# Antibody Fv design against ThiS

The target was thiamine biosynthesis protein ThiS from Actinomycetes.

Target sequence: MMIVVNGDRTVLPDETTVAGVLGVLGLPGRGIAVAVDGAVVSRRDWHSPLLDGAEVEILTAVQGG

Starting Fv, numbered sequentially along each chain: VH: QVQLVQSGAEVKKPGSSVKVSCKASGGTIGGYRISWVRQAPGQGLEWMGWILPAIGKTNYAQKFQGRVIITADESSNTAYMELNSLKSEDTAVYYCAKLNPYDYDLDGRLVQIVSYIWGQGTMVTVSS VL: DIVLTQTPLSLPVSLGDQASISCRSSQSLDPVIAILRLHWYLQKPGQSPKLLIYKASNRASGVPDRFSGSGSGTDFTLKISRVEAEDLGVYFCSQRLKGYRLTFGAGTKLELK

Predicted structure:
């Protein structure tokens, strides 16, 4: 499947999840938020498969300036 | 079905500020981008910025950086746009638009449209 | 930022005419992303914009099949095979940019001769 992660095209196995994307990128789950197609996906839903062409944003939880 | 209802029309003097509200019903705003777009009379659409209320993140168009403040209150399910130091060229209809990542196509399938649900618009007139 | 240039800005027609509206972007996005993020709207007087075509070529729910969209790269086209009275109004292309920033074309007014 093809997805877009922070603006870059990435090819990943079919049925890849948000958690799977974080794993492939070597990112911890702490201190981040994830949006799919512009909307935040709660941590409990990170196990759901992504659709082909999904736009994934990995966002840091930054407070203040 | 999500609906966005905006505050009423306003008449303002140059140099003052306006704060337009956008209240959602039929769905929460928390996890969704709320954009603000304006349209001067007889002109096209101009994006001003967005807020992602769940994480408090904003993004402003360069033209409005320093004059616009977009906020949200999840408890009242309402987004706000404040525009400061008003000038006559700020006379426009101001729209809020909620991002909708998925919708149903004509065959009833859930598809990634990534579209917007628009409020009715708020006319702001800046005149002396 | 990317500028969308629509042509023509005014398109006078008779009912039943074919109409064609162009939208050209100032910069090329990734070809796949460019198509996925290009939408067309119709705005009738006193109304909010309504989605007409999404992802360059897909009709939104309730949009008649006389509307079609095409294009890639920097050049996109909206066509109406036979203009009807309810099609009159202002047509905008839009493109969603990096960071969910939005840009809009200036609009094309479809009006009777």
């Amino acid at each position: 499947m093809m997805i877009v992660v922070n603006g870059d095209r990435t090819v990943l196995p079919d049925e890849t999840t948000v958690a799977g994307v974080l794993g492939v990128l070597g990112l911890p789950g702490r201190g981040i938020a994830v949006a799919v197609d512009g909307a935040v996906v709660s941590r409990r839903d990170w196990h759901s498969p992504l659709l082909d062409g999904a736009e994934v944003e990995i966002l840091t939880a930054v407070q203040g300036g | 079905q999500v609906q966005l209802v905006q505050s009423g029309a306003e008449v303002k003097k140059p140099g003052s500020s306006v704060k337009v509200s956008c209240k959602a019903s039929g769905g929460t705003i928390g996890g969704y981008r709320i954009s603000w777009v304006r349209q001067a009379p007889g002109q096209g659409l101009e994006w001003m910025g967005w807020i992602l209320p769940a994480i408090g993140k904003t993004n402003y168009a360069q033209k409005f950086q320093g004059r616009v403040i977009i906020t949200a209150d999840e408890s009242s399910n309402t987004a706000y746009m404040e525009l400061n130091s008003l000038k006559s060229e700020d006379t426009a209809v101001y729209y809020c638009a909620k991002l909708n990542p998925y919708d149903y196509d004509l065959d009833g399938r859930l598809v990634q449209i990534v579209s917007y649900i628009w409020g009715q618009g708020t006319m702001v007139t800046v005149s002396s | 930022d990317i500028v969308l240039t629509q042509t023509p800005l005014s398109l006078p027609v008779s009912l039943g005419d074919q109409a064609s509206i162009s939208c050209r972007s100032s910069q090329s996005l990734d070809p796949v992303i460019a198509i996925l993020r290009l939408h067309w709207y119709l705005q009738k007087p006193g109304q909010s914009p309504k989605l007409l075509i999404y992802k360059a070529s897909n009709r939104a729910s309730g949009v008649p099949d006389r509307f079609s969209g095409s294009g890639s790269g920097t050049d996109f086209t909206l066509k109406i095979s036979r203009v009807e009275a309810e099609d009159l109004g202002v047509y905008f292309c839009s493109q969603r940019l990096k960071g969910y920033r939005l840009t809009f074309g200036a609009g094309t007014k479809l009006e009777l001769k």

All structures and changes in binding described here were predicted, and none was measured.

Mutant 1 combined heavy Arg33 to Phe, heavy Ala54 to Tyr and light Arg37 to Thr. All told, it was predicted to bind more weakly than the starting design. The arginines had formed salt bridges with target Glu57 and Glu55 respectively, while Ala54 only grazed target Val40. The mutant could not be placed reliably on the target, and no single mutation could be blamed.

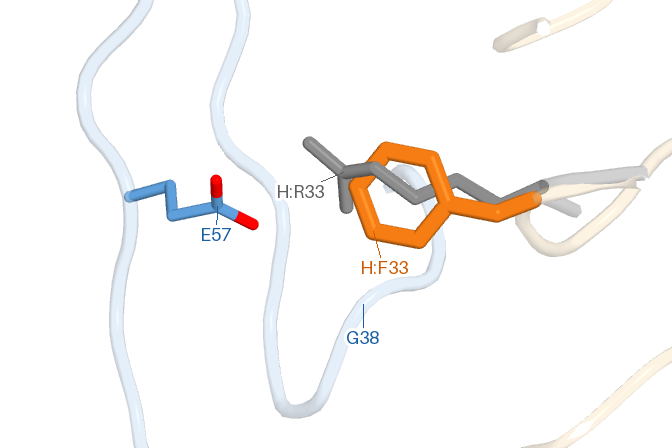
Heavy Arg33 to Phe, overlaid on the earlier pose near target Gly38 and Glu57, with the old side chain gray, the new one orange and target residues blue. The close-ups each come from a single predicted structure, whose polar contacts are dashed; the text counts only contacts that most of the models share.

Mutant 2 changed light Arg37 to Trp in CDR-L1. In simulations, it was predicted to bind more favorably than the starting design. The salt bridge with target Glu55 gave way to a hydrogen bond with the same residue and packing against both Glu55 and target Val4. The indole probably helped by covering more surface while still donating a hydrogen bond. The mutation was kept.

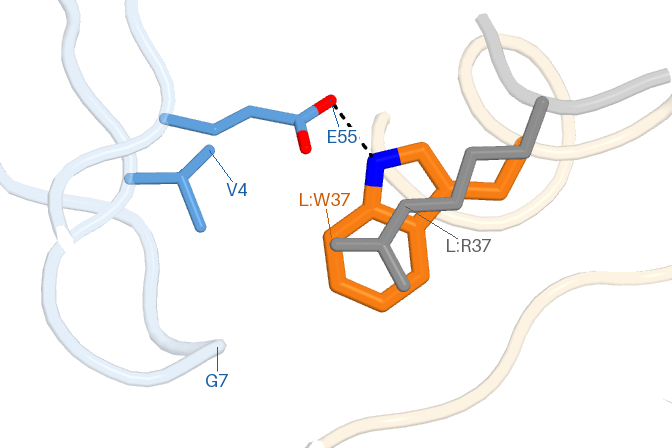
Light Arg37 to Trp, with target Val4, Gly7 and Glu55.

Mutant 3 combined heavy Ile55 to Leu, heavy Lys57 to Met and light Leu36 to Met. It was expected to grip the target more tightly than the best design so far. Heavy position 55 stayed against target Ala33 and traded target Leu59 for Val40, while heavy Met57 lay against Leu59 as the lysine had. Light position 36 went from brushing target Met2 to packing against target Val4 and Glu55. Better nonpolar packing was a plausible cause, though the individual contributions were unresolved. All three were carried forward.

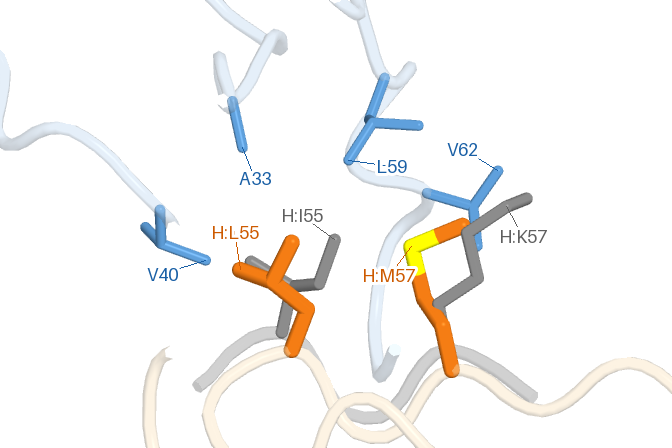
Heavy Ile55 to Leu and Lys57 to Met, with target Ala33, Val40, Leu59 and Val62.

Mutant 4 changed heavy Leu55 to Met in CDR-H2. Applied to the best design so far, this disfavored predicted binding. Methionine still reached target Ala33 but lost target Val40, suggesting that branched leucine fitted this hydrophobic patch better than a flexible, unbranched chain. Leucine stayed.

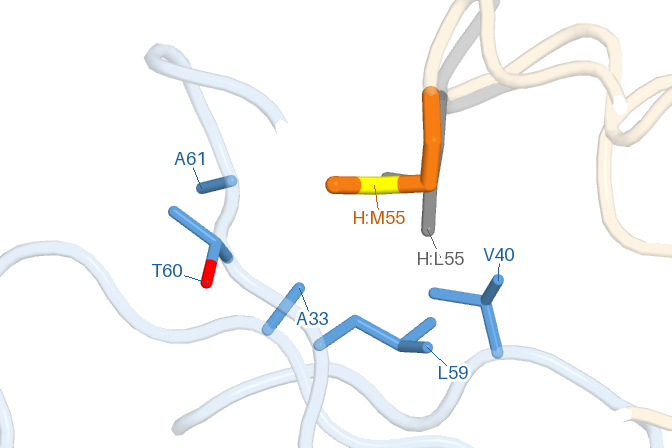
Heavy Leu55 to Met, with target Ala33, Val40, Leu59, Thr60 and Ala61.

Mutant 5 changed heavy Arg33 to Ala in CDR-H1. Overall, its computed binding was much weaker than that of the best design so far. The salt bridge with target Glu57 was removed, and no dependable pose emerged. Either the charge or the bulk could have mattered, since alanine lacks both. It was discarded.

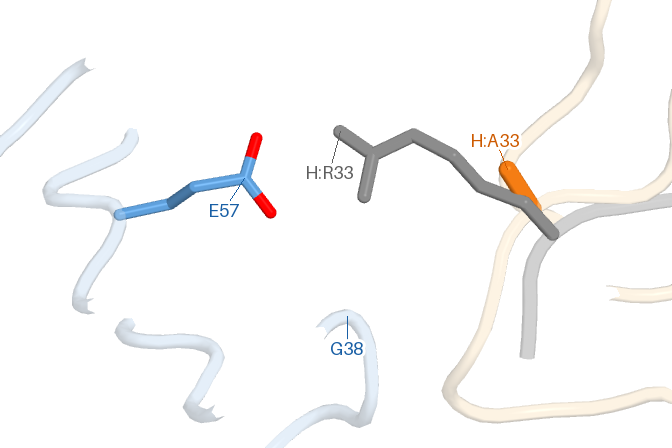
Heavy Arg33 to Ala, overlaid on the earlier pose near target Gly38 and Glu57.

Mutant 6 changed light Lys98 to Glu in CDR-L3. In the modelled complex, its predicted binding was less favorable than that of the best design so far. Glutamate kept the contact with target Gly7 but lost the salt bridge to target Asp8, the likely cost of putting one acid near another. Lysine was retained.

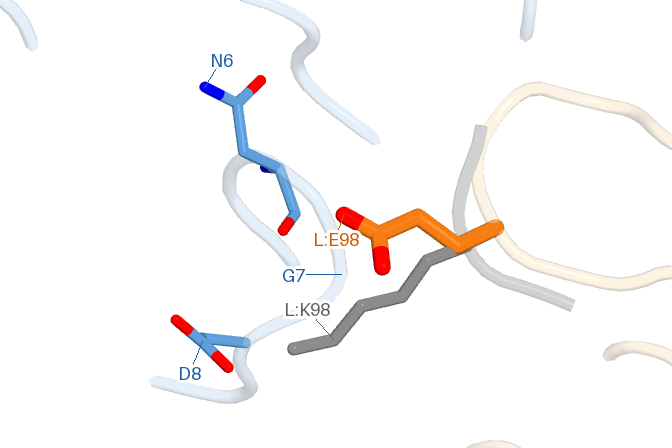
Light Lys98 to Glu, with target Asn6, Gly7 and Asp8.

Mutant 7 changed heavy Leu99 to Gln in CDR-H3. With this mutation, the predicted grip was far looser than in the best design so far. Leucine had rested against target Gly38, which glutamine hardly reached. Glycine exposes its backbone to close packing, and a polar amide was probably a poor substitute for leucine there. The mutation was dropped.

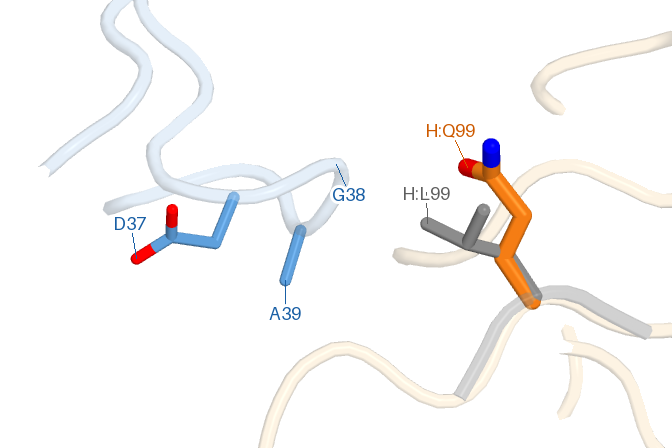
Heavy Leu99 to Gln, with target Asp37, Gly38 and Ala39.

Mutant 8 changed heavy Arg33 to Tyr. Relative to the best design so far, this favored computed binding. Tyrosine gave up the salt bridge with target Glu57 and packed against target Gly38 instead. A flat ring suits the exposed backbone of a glycine, and this apparently outweighed the lost charge pair. Tyr33 was adopted.

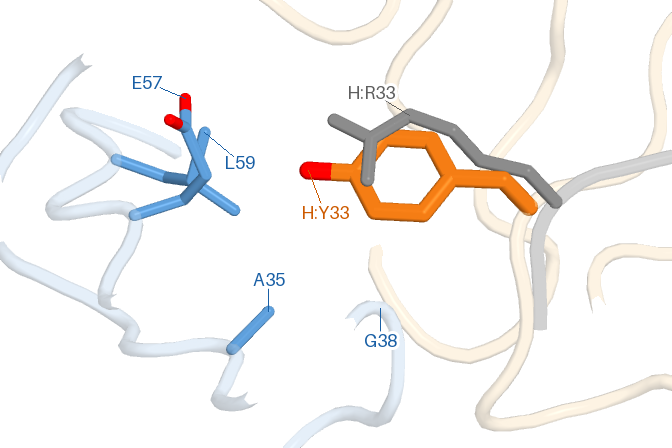
Heavy Arg33 to Tyr, with target Ala35, Gly38, Glu57 and Leu59.

Mutant 9 changed heavy Tyr33 to Thr. It was predicted to bind much more weakly than the best design so far. The ring that had covered target Gly38 was gone, and the pose became uncertain. Together with the alanine result, this suggested that small side chains could not fill the site. Tyrosine stayed.

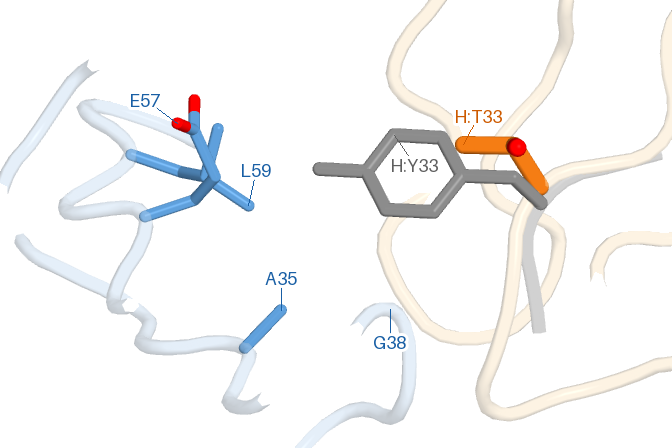
Heavy Tyr33 to Thr, overlaid on the earlier pose near target Ala35, Gly38, Glu57 and Leu59.

Mutant 10 changed light Tyr100 to Leu in CDR-L3. In simulations, it was computed to bind far less favorably than the best design so far. Tyrosine had packed against target Gly38 and Glu57 and formed hydrogen bonds with the Gly38 backbone and target Glu55. Leucine made only a glancing contact with Glu57, so both the ring and the hydroxyl probably mattered. It was not kept.

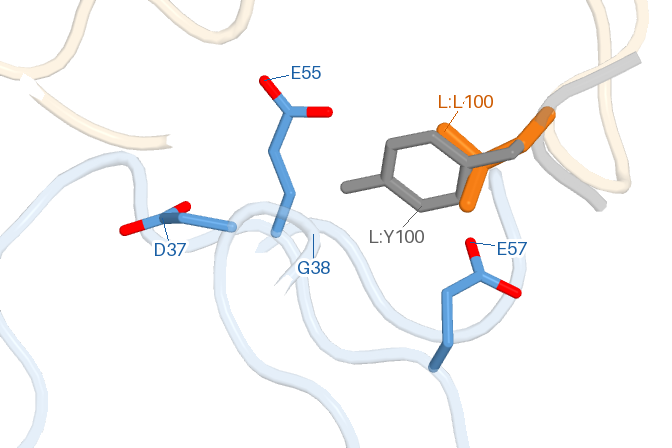
Light Tyr100 to Leu, with target Asp37, Gly38, Glu55 and Glu57.

Mutant 11 changed heavy Val114 to Arg in CDR-H3. The resulting Fv was expected to hold the target more tightly than the best design so far. Valine had simply packed against target Asp37. Arginine lay against target Asp37 and Glu55, formed salt bridges with both, and donated a hydrogen bond to the backbone of target Gly53. Its length and positive charge seemed well matched to this acidic patch, and it was carried forward.

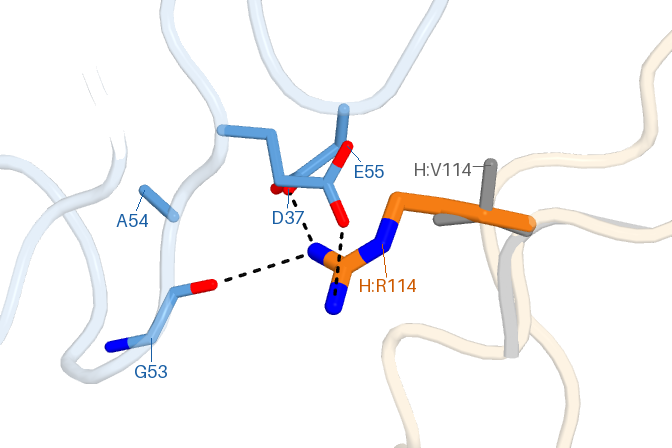
Heavy Val114 to Arg, with target Asp37, Gly53, Ala54 and Glu55.

Mutant 12 changed heavy Arg114 to Tyr. Made in the best design so far, this disfavored modelled binding. Tyrosine still packed against target Asp37 and Glu55 and formed a hydrogen bond with Asp37, but both salt bridges and the bond to target Gly53 disappeared. Bulk evidently could not fully replace charge, and arginine remained.

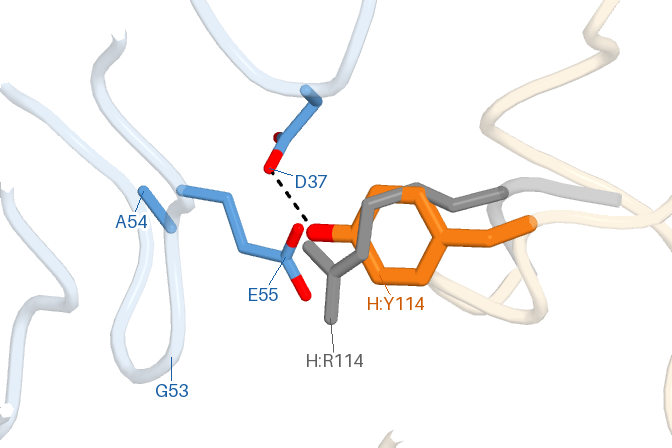
Heavy Arg114 to Tyr, with target Asp37, Gly53, Ala54 and Glu55.

Mutant 13 changed heavy Arg114 to Gln. All told, its predicted binding was far weaker than that of the best design so far. No trustworthy pose was found, so its contacts were unknown. Glutamine has neither arginine's charge for target Asp37 and Glu55 nor tyrosine's broad packing surface, which may explain the larger loss. It was discarded.

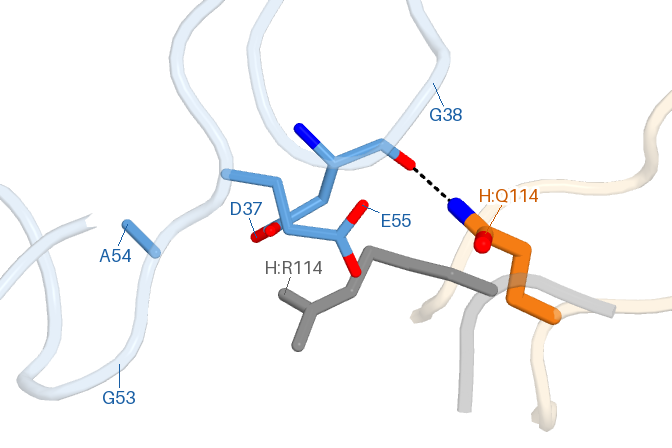
Heavy Arg114 to Gln, with target Asp37, Gly38, Gly53, Ala54 and Glu55.

Mutant 14 combined three heavy mutations: Tyr33 to His, Leu55 to Tyr and Tyr102 to Ala. In simulations, its predicted binding was much less favorable than that of the best design so far. The original residues had contacted target Gly38, target Ala33 and Val40, and target Asp37, respectively, with Tyr102 also supplying a hydrogen bond. The pose was unreliable and the loss could not be assigned to one site. None was kept.

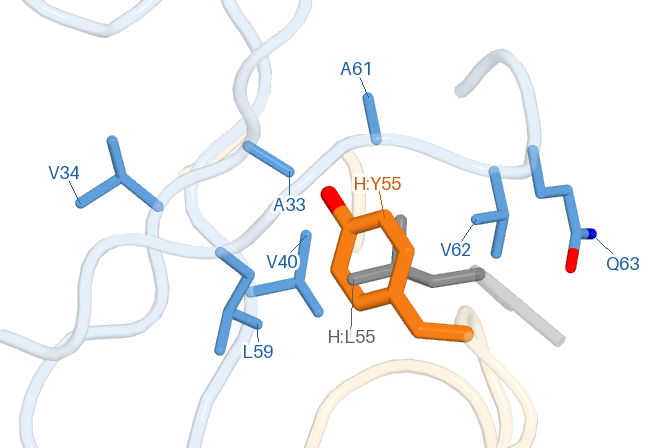
Heavy Leu55 to Tyr, with target Ala33, Val34, Val40, Leu59, Ala61, Val62 and Gln63.

Mutant 15 changed heavy Tyr33 to Arg, the starting residue. Its computed grip was much looser than that of the best design so far. Arginine regained the salt bridge with target Glu57 and made a backbone hydrogen bond with target Gly38, but the ring's packing on Gly38 was lost. This supported the inference that covering the glycine was worth more than pairing with the acid. Tyr33 stayed.

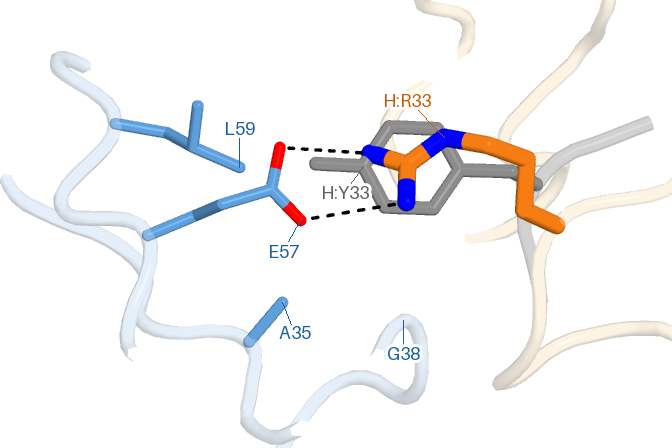
Heavy Tyr33 to Arg, with target Ala35, Gly38, Glu57 and Leu59.

Mutant 16 changed light Trp37 to Arg, also a reversion. Applied to the best design so far, it strongly disfavored predicted binding. The salt bridge with target Glu55 returned, but packing against target Gly7 and Glu55 was lost, as was light Tyr100's hydrogen bond to Glu55. With heavy Arg114 and light Arg96 already paired with that acid, another positive charge probably offered little. Tryptophan was retained.

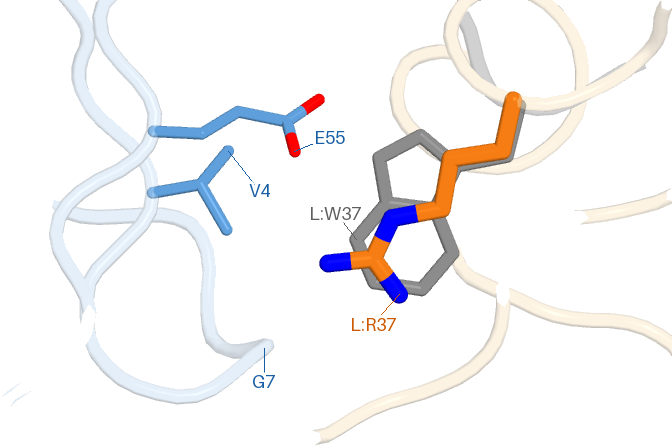
Light Trp37 to Arg, with target Val4, Gly7 and Glu55.

Mutant 17 changed light Lys98 to Leu. Overall, it was modelled to bind far more weakly than the best design so far. Leucine packed against target Asn6 instead of Gly7 and lost the salt bridge with target Asp8. Contacts also shifted in CDR-H3, where heavy Leu99 left target Gly38 and heavy Tyr102 lost its hydrogen bond to target Asp37. Both substitutions of Lys98 pointed to the value of its salt bridge, though charge alone did not explain the larger penalty for leucine. Lysine stayed.

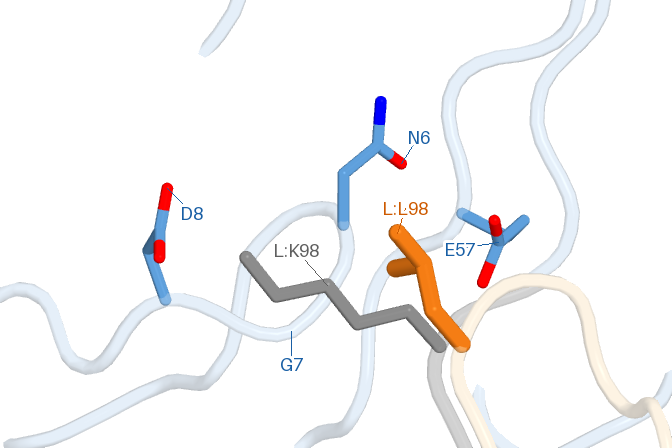
Light Lys98 to Leu, with target Asn6, Gly7, Asp8 and Glu57.

Mutant 18 changed heavy Leu55 to Thr. In simulations, it was predicted to bind far less favorably than the best design so far. Leucine had spanned target Ala33 and Val40, and the shorter, more polar threonine probably could not, although the pose was too uncertain to confirm this. Leucine was kept.

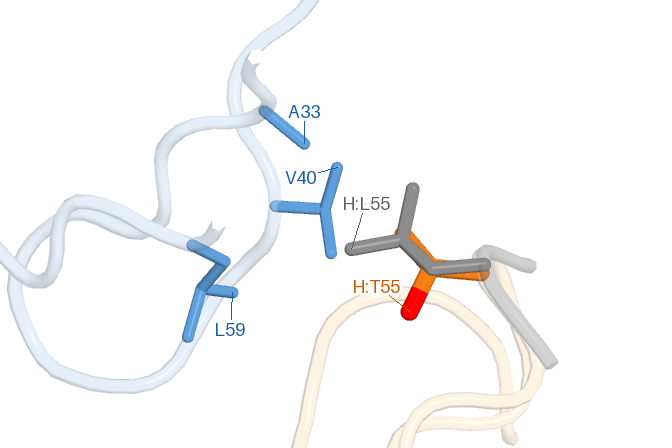
Heavy Leu55 to Thr, overlaid on the earlier pose near target Ala33, Val40 and Leu59.

The best design overall was mutant 11, carrying heavy Tyr33, Leu55, Met57 and Arg114 with light Met36 and Trp37. It had a confidently modelled interface and was predicted to bind far better than the starting Fv.

Final sequences: VH: QVQLVQSGAEVKKPGSSVKVSCKASGGTIGGYYISWVRQAPGQGLEWMGWILPALGMTNYAQKFQGRVIITADESSNTAYMELNSLKSEDTAVYYCAKLNPYDYDLDGRLVQIRSYIWGQGTMVTVSS VL: DIVLTQTPLSLPVSLGDQASISCRSSQSLDPVIAIMWLHWYLQKPGQSPKLLIYKASNRASGVPDRFSGSGSGTDFTLKISRVEAEDLGVYFCSQRLKGYRLTFGAGTKLELK

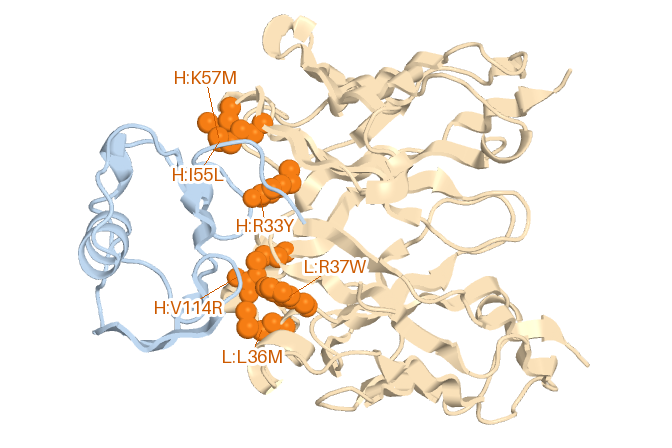
The final complex, with the target pale blue, the binder pale orange and side chains that differ from the start shown as orange spheres.

The predictions favored close packing around target Gly38, supplied by heavy Tyr33, heavy Leu99 and light Tyr100. Target Asp37 and Glu55 were best served by a long, positive side chain at heavy 114 and an aromatic hydrogen bond donor at light 37, while target Asp8 favored lysine at light 98. The hydrophobic patch at target Ala33 and Val40 preferred leucine at heavy 55 to methionine or threonine. Heavy Met57 and light Met36 added packing but were never tested alone.

The predictions argued against small residues at heavy 33, glutamine at heavy 99, leucine at light 100, and removing the positive charge at heavy 114 or light 98. They also argued against pairing every target acid with an arginine: at heavy 33 and light 37, an aromatic ring was favored over the salt bridge it replaced.